Antibody substitutions against a CD59-like protein

The target is a CD59 glycoprotein-like protein from Euteleosteomorpha: MERCQYSDRYRTMKFLVLSLALALVFTTGSSLNCHRCVSRHAGQSCDLIMESCKPGKDACAAAKFTRAPFGQYQKCMAMSDCEMLKRNSYIEMKCCDGDMCNTF

The starting antibody Fv, numbered sequentially along each chain, is: VH: QVQLVQSGAEVKKPGSSVKVSCKASGGNFRHSYVSWVRQAPGQGLEWMGGIIPFIGRTNYAQKFQGRVTITADESTSTAYMELSSLRSEDTAVYYCARGSLYDPTGGWPFDVWGQGTLVTVSS VL: AIRMTQSPSSVSASVGDRVTITCRASQGIEDLLAWYQQKPGRAPKLLISTASTLQSGVPSRFSGGGSGRGFTLTISSLQLEDFATYYCQQLYDLPYTFGQGTKVEIK

Predicted complex (target, then binder):
């Protein structure tokens, strides 16, 4: 009887540990979130929304073209791509890796 | 190693539409300014419009506004230009060309050109 | 739109000649000008960016100059393979307009 109750408590503890591990995955497994505002045409406004970044997009970007074609955008981006675009002298680029960090 | 390969020549009737493709290989399609430039027989180069593929933003020359649509598909590294309401004066070679947004000097001169697509518009 | 005017429209020249082509913008475009070479039946080829920067693989006999509104392309000693049409393009503002072209022909 004592050994049977020990086995049941051990299975209960395994279930609780498994449930906590699953809960941790749900709370810690989320992707980076960024502001998103991308218009299809120059001069067209867009509403600022949240974008959950796909795998491989590990940065938030905020960019402004200071020459033609002009305009700006905010979106998820690979950090490496963002840093490459930042080298362009006509693109004012912010590259960051905190949630919703890509404000102007 | 960067190449732009365009779809084949087309013969069209007045009033119809044409859609020309431009597939990129080698290099960075999504972080380019991809333009369409046409050349009528014996004439000069005429910029029609362009697109930045990774954001989908387009710009058109006013002469073509309302008749041209430029799109891009990042998954296939392909740009498209569709010209509608064709007239005989739209007979030309249509080029795609690109400039890299990675160029630190700014301005994106067209350093890679497709081979051109002849579009003939005749009755 | 910014108008780009090339001169001359054509030039007849011999191998070894110095050829200068000019391009004038209807407003200031800083140094945001490119030069292209086009041979019959071929796509254009970029020669010079930002008014004076020679592209990799382009012979040193080609040079560009100018800023603001006035620009030049110079071929210091014309070669047989240089007989072509040359175009300037401004990249300062949309639409990215071309000059009308300058045809360099054998005399």
């Amino acid at each position: 009887m004592e050994r049977c109750q020990y086995s049941d408590r051990y299975r209960t503890m395994k279930f609780l540990v498994l449930s906590l591990a699953l809960a941790l995955v749900f709370t810690t497994g989320s992707s980076l979130n960024c502001h998103r505002c991308v218009s299809r045409h120059a001069g067209q406004s867009c509403d600022l929304i949240m974008e959950s970044c796909k795998p491989g997009k590990d940065a938030c970007a905020a960019a402004k073209f200071t020459r033609a074609p002009f305009g700006q955008y905010q979106k998820c981006m690979a950090m490496s791509d963002c840093e490459m675009l930042k080298r362009n002298s006509y693109i004012e680029m912010k590259c960051c890796d905190g949630d919703m960090c890509n404000t102007f | 190693q960067v190449q732009l390969v365009q779809s084949g020549a087309e013969v069209k009737k007045p009033g119809s539409s044409v859609k020309v493709s431009c597939k990129a290989s080698g290099g960075n399609f999504r972080h380019s300014y991809v333009s369409w430039v046409r050349q009528a027989p014996g004439q000069g180069l005429e910029w029609m419009g362009g697109i930045i593929p990774f954001i989908g933003r387009t710009n058109y020359a006013q002469k073509f506004q309302g008749r041209v649509t430029i799109t891009a598909d990042e998954s296939t590294s392909t740009a498209y230009m569709e010209l509608s309401s064709l007239r005989s004066e739209d007979t030309a070679v249509y080029y795609c060309a690109r400039g890299s947004l990675y160029d630190p000097t700014g301005g994106w001169p067209f350093d890679v050109w497709g081979q051109g697509t002849l579009v003939t518009v005749s009755s | 739109a910014i108008r780009m005017t090339q001169s001359p429209s054509s030039v007849s020249a011999s191998v070894g000649d110095r050829v200068t082509i000019t391009c004038r913008a209807s407003q200031g475009i800083e140094d945001l000008l490119a030069w292209y070479q086009q041979k019959p039946g071929r796509a254009p080829k970029l020669l010079i960016s930002t008014a004076s920067t020679l592209q990799s693989g382009v012979p040193s006999r080609f040079s560009g100059g100018g800023s603001g509104r006035g620009f030049t392309l110079t071929i210091s000693s014309l070669q047989l393979e240089d007989f072509a049409t040359y175009y300037c393009q401004q990249l300062y503002d949309l639409p990215y307009t071309f000059g009308q072209g300058t045809k360099v022909e054998i005399k």

Every structure and binding outcome here is predicted by computation, and none is measured.

Problem. Will VH Asn59 to Pro with VL Leu94 to Phe strengthen predicted binding over the starting design, our first baseline?

Solution. No, predicted binding is far weaker. Asn59 grazes the target's Ala42 and Pro69, and Leu94 rests against its Ala68 and Pro69. The variant cannot be placed reliably, so its contacts offer no explanation.

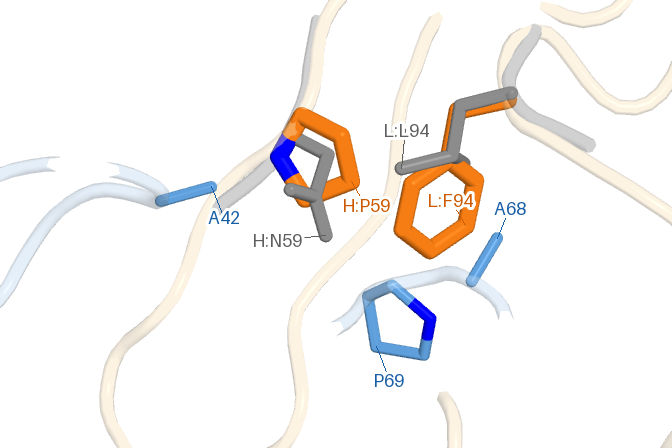
VH Asn59 to Pro and VL Leu94 to Phe are overlaid on the earlier pose near target Ala42, Ala68 and Pro69, with old side chains gray, new ones orange and target residues blue. Dashes in these pictures mark polar contacts in a single prediction; the text counts only contacts that most of the models share.

Problem. What would you expect VH Arg30 to Glu with VL Asp31 to Asn to do to binding?

Solution. They are predicted to strengthen it, and both enter the baseline. Neither position touches the target steadily, before or after, so the effect may be indirect. VH Trp108 gains contact with target Asn88 and Ile91, while hydrogen bonds from VH Arg57 to target Ser39 and VH Thr105 to target Ser89 disappear.

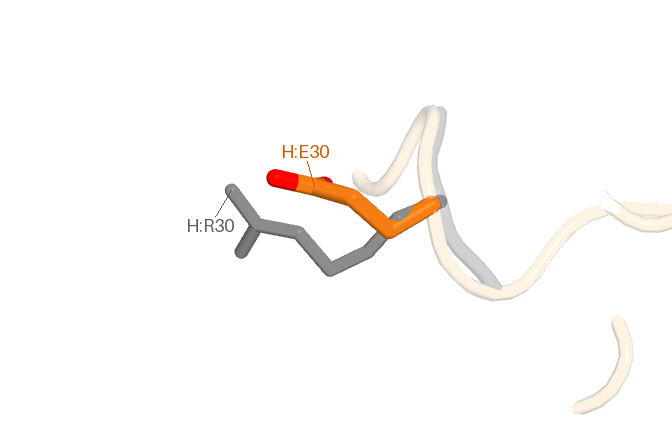
VH Arg30 to Glu is shown, with no target residue close enough to draw.

Problem. Could VH His31 to Phe cost the binder some of its modelled grip?

Solution. No, the modelled grip tightens, and Phe31 joins the baseline. Both rings lie against target Met77, Asp81 and Leu85. The less polar ring probably suits the greasy methionine and leucine better.

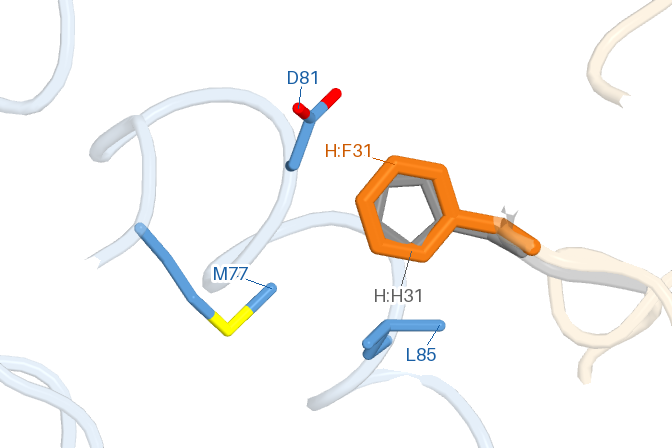
VH His31 to Phe is shown beside target Met77, Asp81 and Leu85.

Problem. Characterise the predicted effect of VH Tyr33 to Val with VH Thr58 to Ile.

Solution. It is unfavourable, and the baseline stands. Val33 loses the tyrosine's contact with target Pro69. Ile58 keeps the backbone hydrogen bond to target Arg40 and rests against Arg40 and His41, but lacks threonine's hydroxyl and bonds to His41 through its backbone. Either substitution could be responsible.

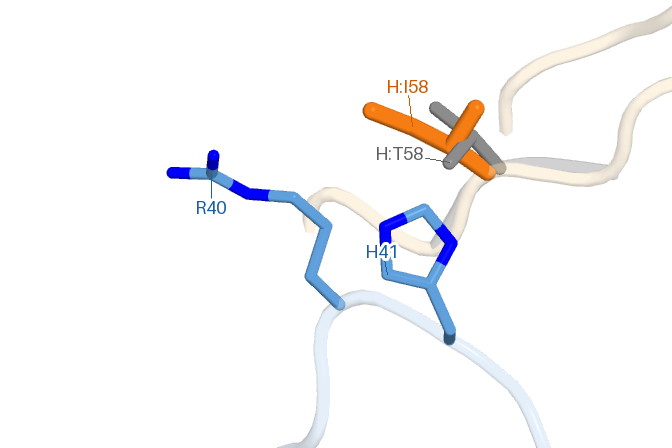
VH Thr58 to Ile is shown beside target Arg40 and His41.

Problem. Would a design with VH Phe31 to Gly and VH Gly106 to Ile be expected to bind better or worse than the baseline?

Solution. Far worse, by prediction. Gly31 has no side chain to cover target Met77, Asp81 and Leu85, a likely cost. Gly106 skims target Asn88, Ser89 and Tyr90, whereas the bulkier Ile106 skims only Tyr90.

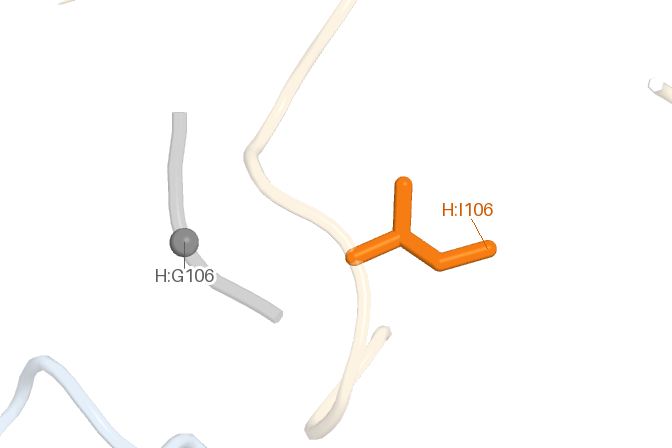
VH Gly106 to Ile is shown with the old binder overlaid on the new pose and no target residue close enough to draw.

Problem. Will VH Thr105 to Tyr with VL Asp93 to Val let the binder engage the target more strongly in the model?

Solution. No, modelled binding is much weaker. Both positions have only marginal contacts, before and after. However, VH Pro104 leaves target Arg87 and VL Leu94 leaves target Ala68, suggesting that the substitutions disturb their neighbours.

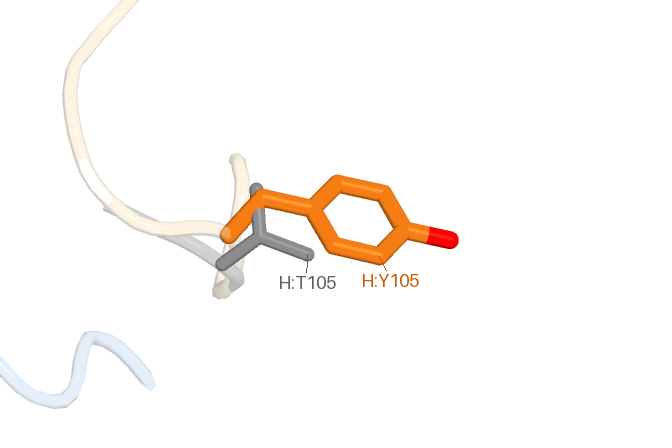
VH Thr105 to Tyr is shown, with no target residue near enough to draw.

Problem. What, if anything, would you expect from VH Asn59 to Ser with VH Leu101 to Glu?

Solution. They are predicted to weaken binding greatly. In the baseline, Asn59 brushes target Pro69, and Leu101 brushes target Leu85 and Asn88. A charge beside Leu85 may be unwelcome, but the variant has no trustworthy pose to confirm this.

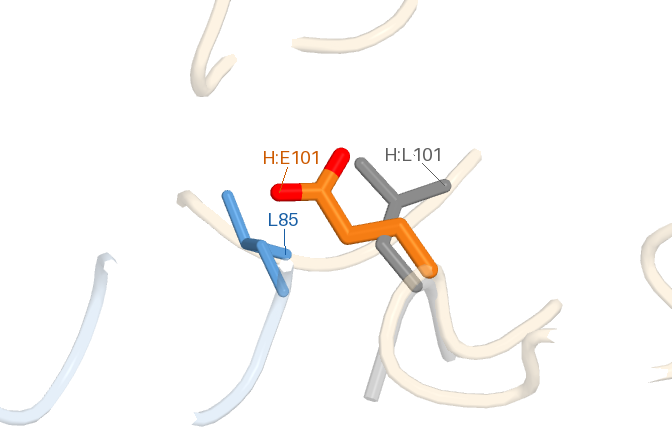
VH Leu101 to Glu is overlaid on the earlier pose beside target Leu85.

Problem. Could VH Phe54 to Val with VL Glu30 to Ile loosen the predicted grip?

Solution. Yes, the predicted grip loosens sharply. Val54 keeps target Tyr73 and Lys75 but no longer reaches Met77 and Leu85. Ile30 cannot form the glutamate's salt bridge to target Arg67. VH Thr58 also loses its hydrogen bonds to target Arg40 and His41, so several losses may contribute.

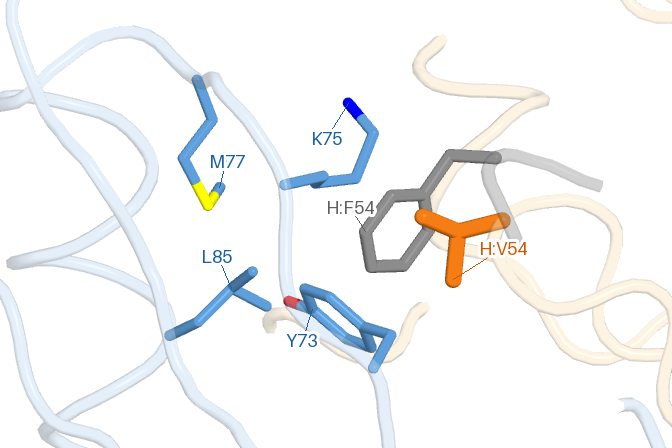
VH Phe54 to Val is shown with target Tyr73, Lys75, Met77 and Leu85.

Problem. Characterise the computed effect of VH Pro104 to Asp with VL Leu32 to Tyr.

Solution. Computed binding suffers. Asp104 still lies against target Arg87 but forms no salt bridge, and the backbone hydrogen bond to target Ser89 disappears, perhaps because proline shaped the loop. Tyr32 keeps target Arg67 but loses Tyr90, which VH Gly107 and Trp108 now contact.

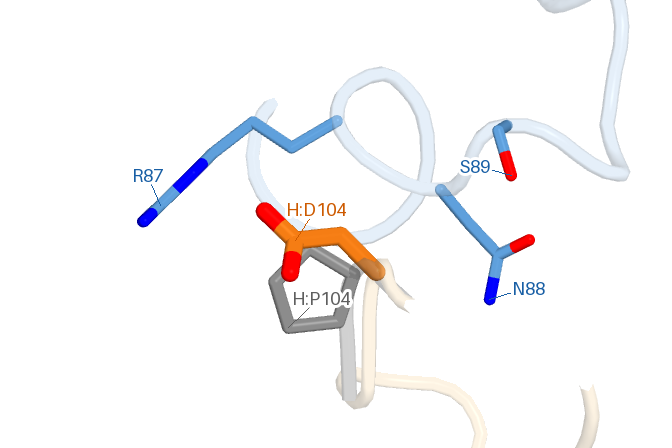
VH Pro104 to Asp is shown with target Arg87, Asn88 and Ser89.

Problem. Would the VH Thr105 to Ile design be predicted to bind better or worse than the baseline?

Solution. Its predicted binding is worse. Both residues only graze target Ser89 and Tyr90, so contacts do not explain this. A small polar side chain may suit this edge better than a larger greasy one.

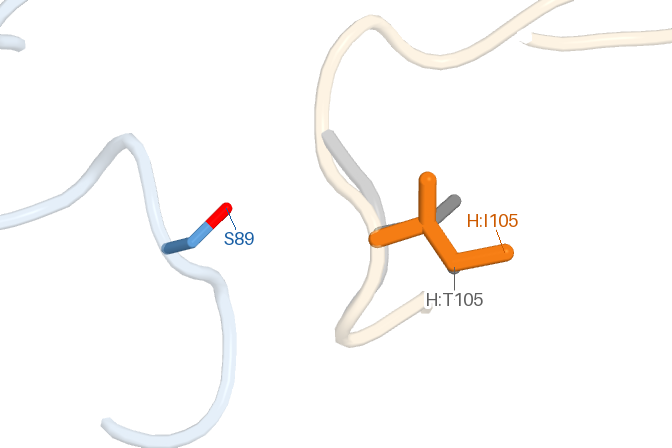
VH Thr105 to Ile is shown near target Ser89.

Problem. Will VH Ile55 to Met with VH Tyr102 to Asp strengthen modelled binding?

Solution. No, modelled binding falls steeply. Met55 keeps target Tyr73 and trades Val38 for Phe65. Asp102 keeps target Met84 but loses the tyrosine's contact with Leu85 and hydrogen bond to Asp81. VH Glu30 also ends up near target Asp81, where like charges may repel.

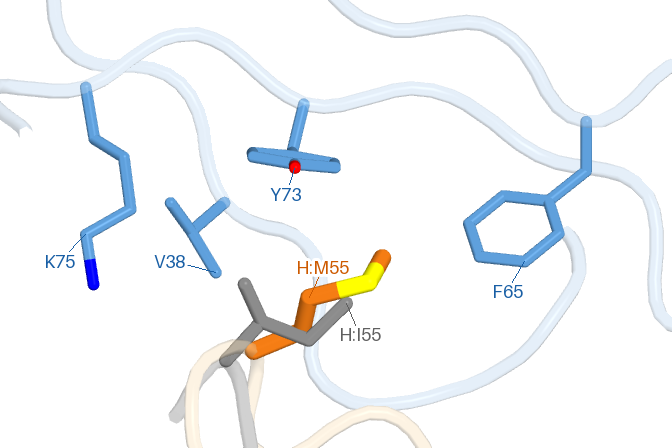
VH Ile55 to Met is shown with target Val38, Phe65, Tyr73 and Lys75.

Problem. How would you expect VH Tyr102 to Phe with VL Leu94 to Thr to affect binding?

Solution. They are expected to weaken it greatly. Phe102 still covers target Met84 and Leu85 but has no hydroxyl for Asp81. The smaller Thr94 loses target Pro69 and only brushes Ala68. Either loss could matter.

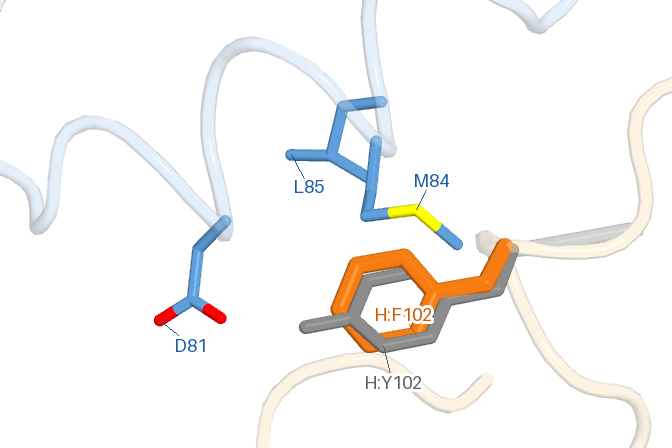
VH Tyr102 to Phe is shown with target Asp81, Met84 and Leu85.

Problem. Could VH Phe54 to Thr with VH Trp108 to Gln cost some predicted grip?

Solution. Yes, the predicted loss is large. Thr54 hydrogen-bonds to target Lys75 but gives up the ring's packing against Tyr73, Met77 and Leu85. Trp108 spans target Phe65, Pro69, Asn88 and Ile91, a largely hydrophobic surface that Gln108 hardly reaches. Losing both rings probably outweighs the new bond.

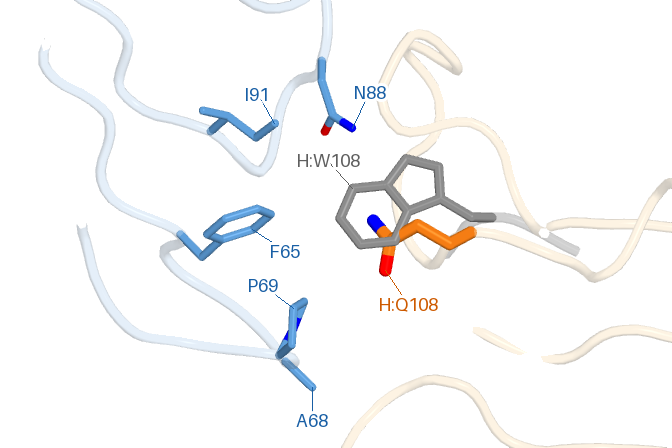
VH Trp108 to Gln is shown with target Phe65, Ala68, Pro69, Asn88 and Ile91.

Problem. Characterise the predicted effect of VH Phe54 to His with VH Gly56 to Ser.

Solution. Predicted binding improves, and both enter the baseline. His54 gives up target Met77 and Leu85 but keeps a ring against Tyr73 and hydrogen-bonds to Lys75 through side chain and backbone. Ser56, like the glycine, just brushes target Arg40, and VH Arg57 regains its bond to target Ser39. A polar ring plausibly suits this site, though Ser56 may share the credit.

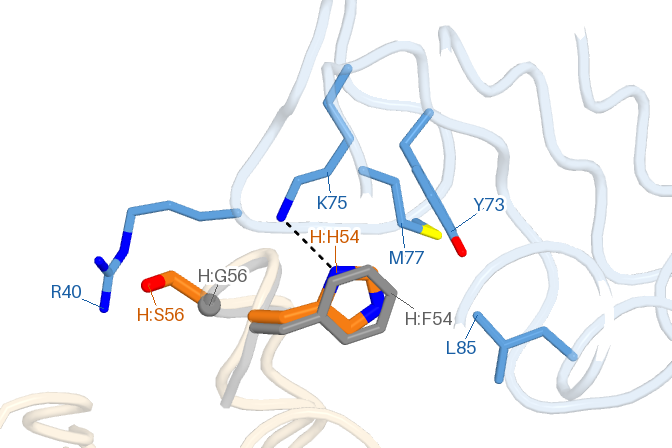
VH Phe54 to His and VH Gly56 to Ser are shown with target Arg40, Tyr73, Lys75, Met77 and Leu85.

Problem. Would a design with VL Glu30 to Lys and VL Asp93 to Thr be expected to bind better or worse?

Solution. Neither: predicted binding is about the same, and the baseline stays. Lys30 replaces the salt bridge to target Arg67 with a like charge, while position 93 remains marginal. VL Tyr92 gains a hydrogen bond to Arg67, which may compensate.

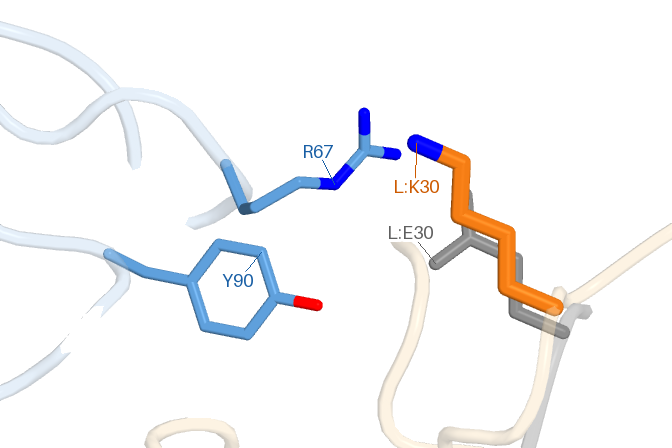
VL Glu30 to Lys is shown with target Arg67 and Tyr90.

Problem. Will VH Tyr102 to His with VL Leu94 to Tyr improve computed binding?

Solution. No, computed binding weakens. His102 lies against target Asp81, Met84 and Leu85 but lacks the hydrogen bond to Asp81. Tyr94 keeps target Pro69 and adds Ala68. The missing bond is a plausible cause, though the pairing leaves this uncertain.

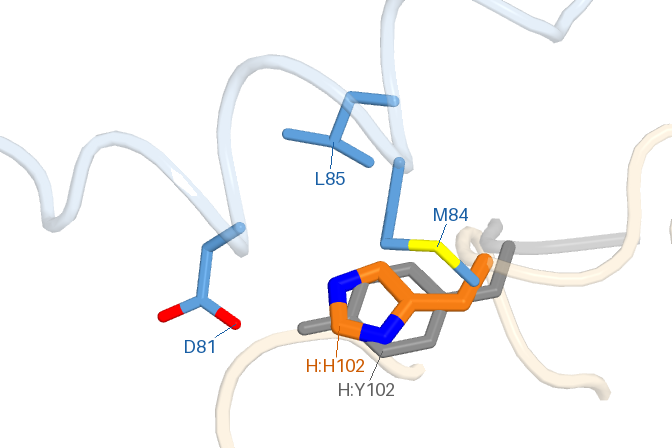
VH Tyr102 to His is shown with target Asp81, Met84 and Leu85.

Problem. What would you expect VH Phe31 to Ile with VL Asp93 to Phe to do?

Solution. They are predicted to weaken binding. Ile31 keeps target Leu85 but loses Met77 and Asp81, and VH His54 loses its backbone bond to target Lys75. Phe93 settles against target Phe70, which the aspartate only grazes, apparently without making up the difference.

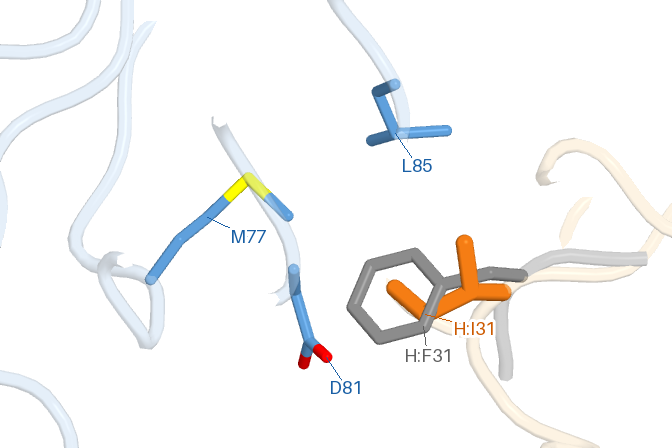
VH Phe31 to Ile is shown with target Met77, Asp81 and Leu85.

The best design carries VH Glu30, Phe31, His54 and Ser56 and VL Asn31. It has a confidently modelled interface and is predicted to bind far better than the start: VH: QVQLVQSGAEVKKPGSSVKVSCKASGGNFEFSYVSWVRQAPGQGLEWMGGIIPHISRTNYAQKFQGRVTITADESTSTAYMELSSLRSEDTAVYYCARGSLYDPTGGWPFDVWGQGTLVTVSS VL: AIRMTQSPSSVSASVGDRVTITCRASQGIENLLAWYQQKPGRAPKLLISTASTLQSGVPSRFSGGGSGRGFTLTISSLQLEDFATYYCQQLYDLPYTFGQGTKVEIK

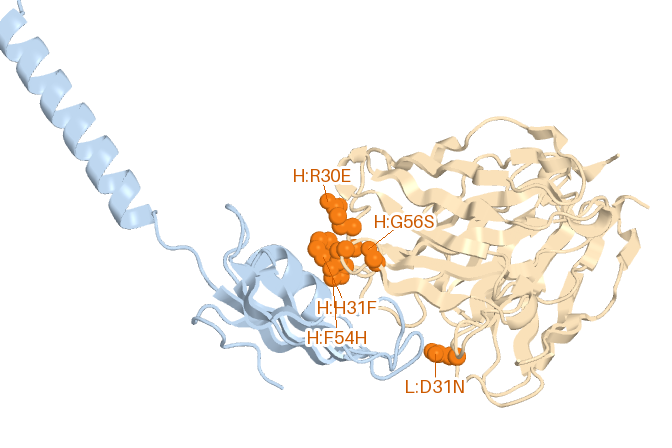
The final complex is shown with the target pale blue, the binder pale orange and side chains differing from the start as orange spheres.

The predictions favour aromatic rings against the target's helical patch: phenylalanine at VH 31 over Met77, Asp81 and Leu85, and tyrosine at VH 102, covering Met84 and Leu85 while bonding to Asp81. On the target's strands they favour a polar ring at VH 54 for Tyr73 and Lys75, and tryptophan at VH 108 across Phe65, Ile91 and nearby Pro69. VH Ile52, Ile55 and Leu101 and VL Leu94 supply further hydrophobic contact, while VH Arg57 and Thr58 hydrogen-bond to the target's Ser39 to His41 loop. The VL Glu30 salt bridge appears dispensable.

The predictions discourage replacing those rings with small side chains, losing the hydroxyl at VH 102, and putting larger hydrophobic residues at VH 105. Only Phe31 and Ile105 in VH are tested alone, so the other preferences are inferences from contacts and paired substitutions.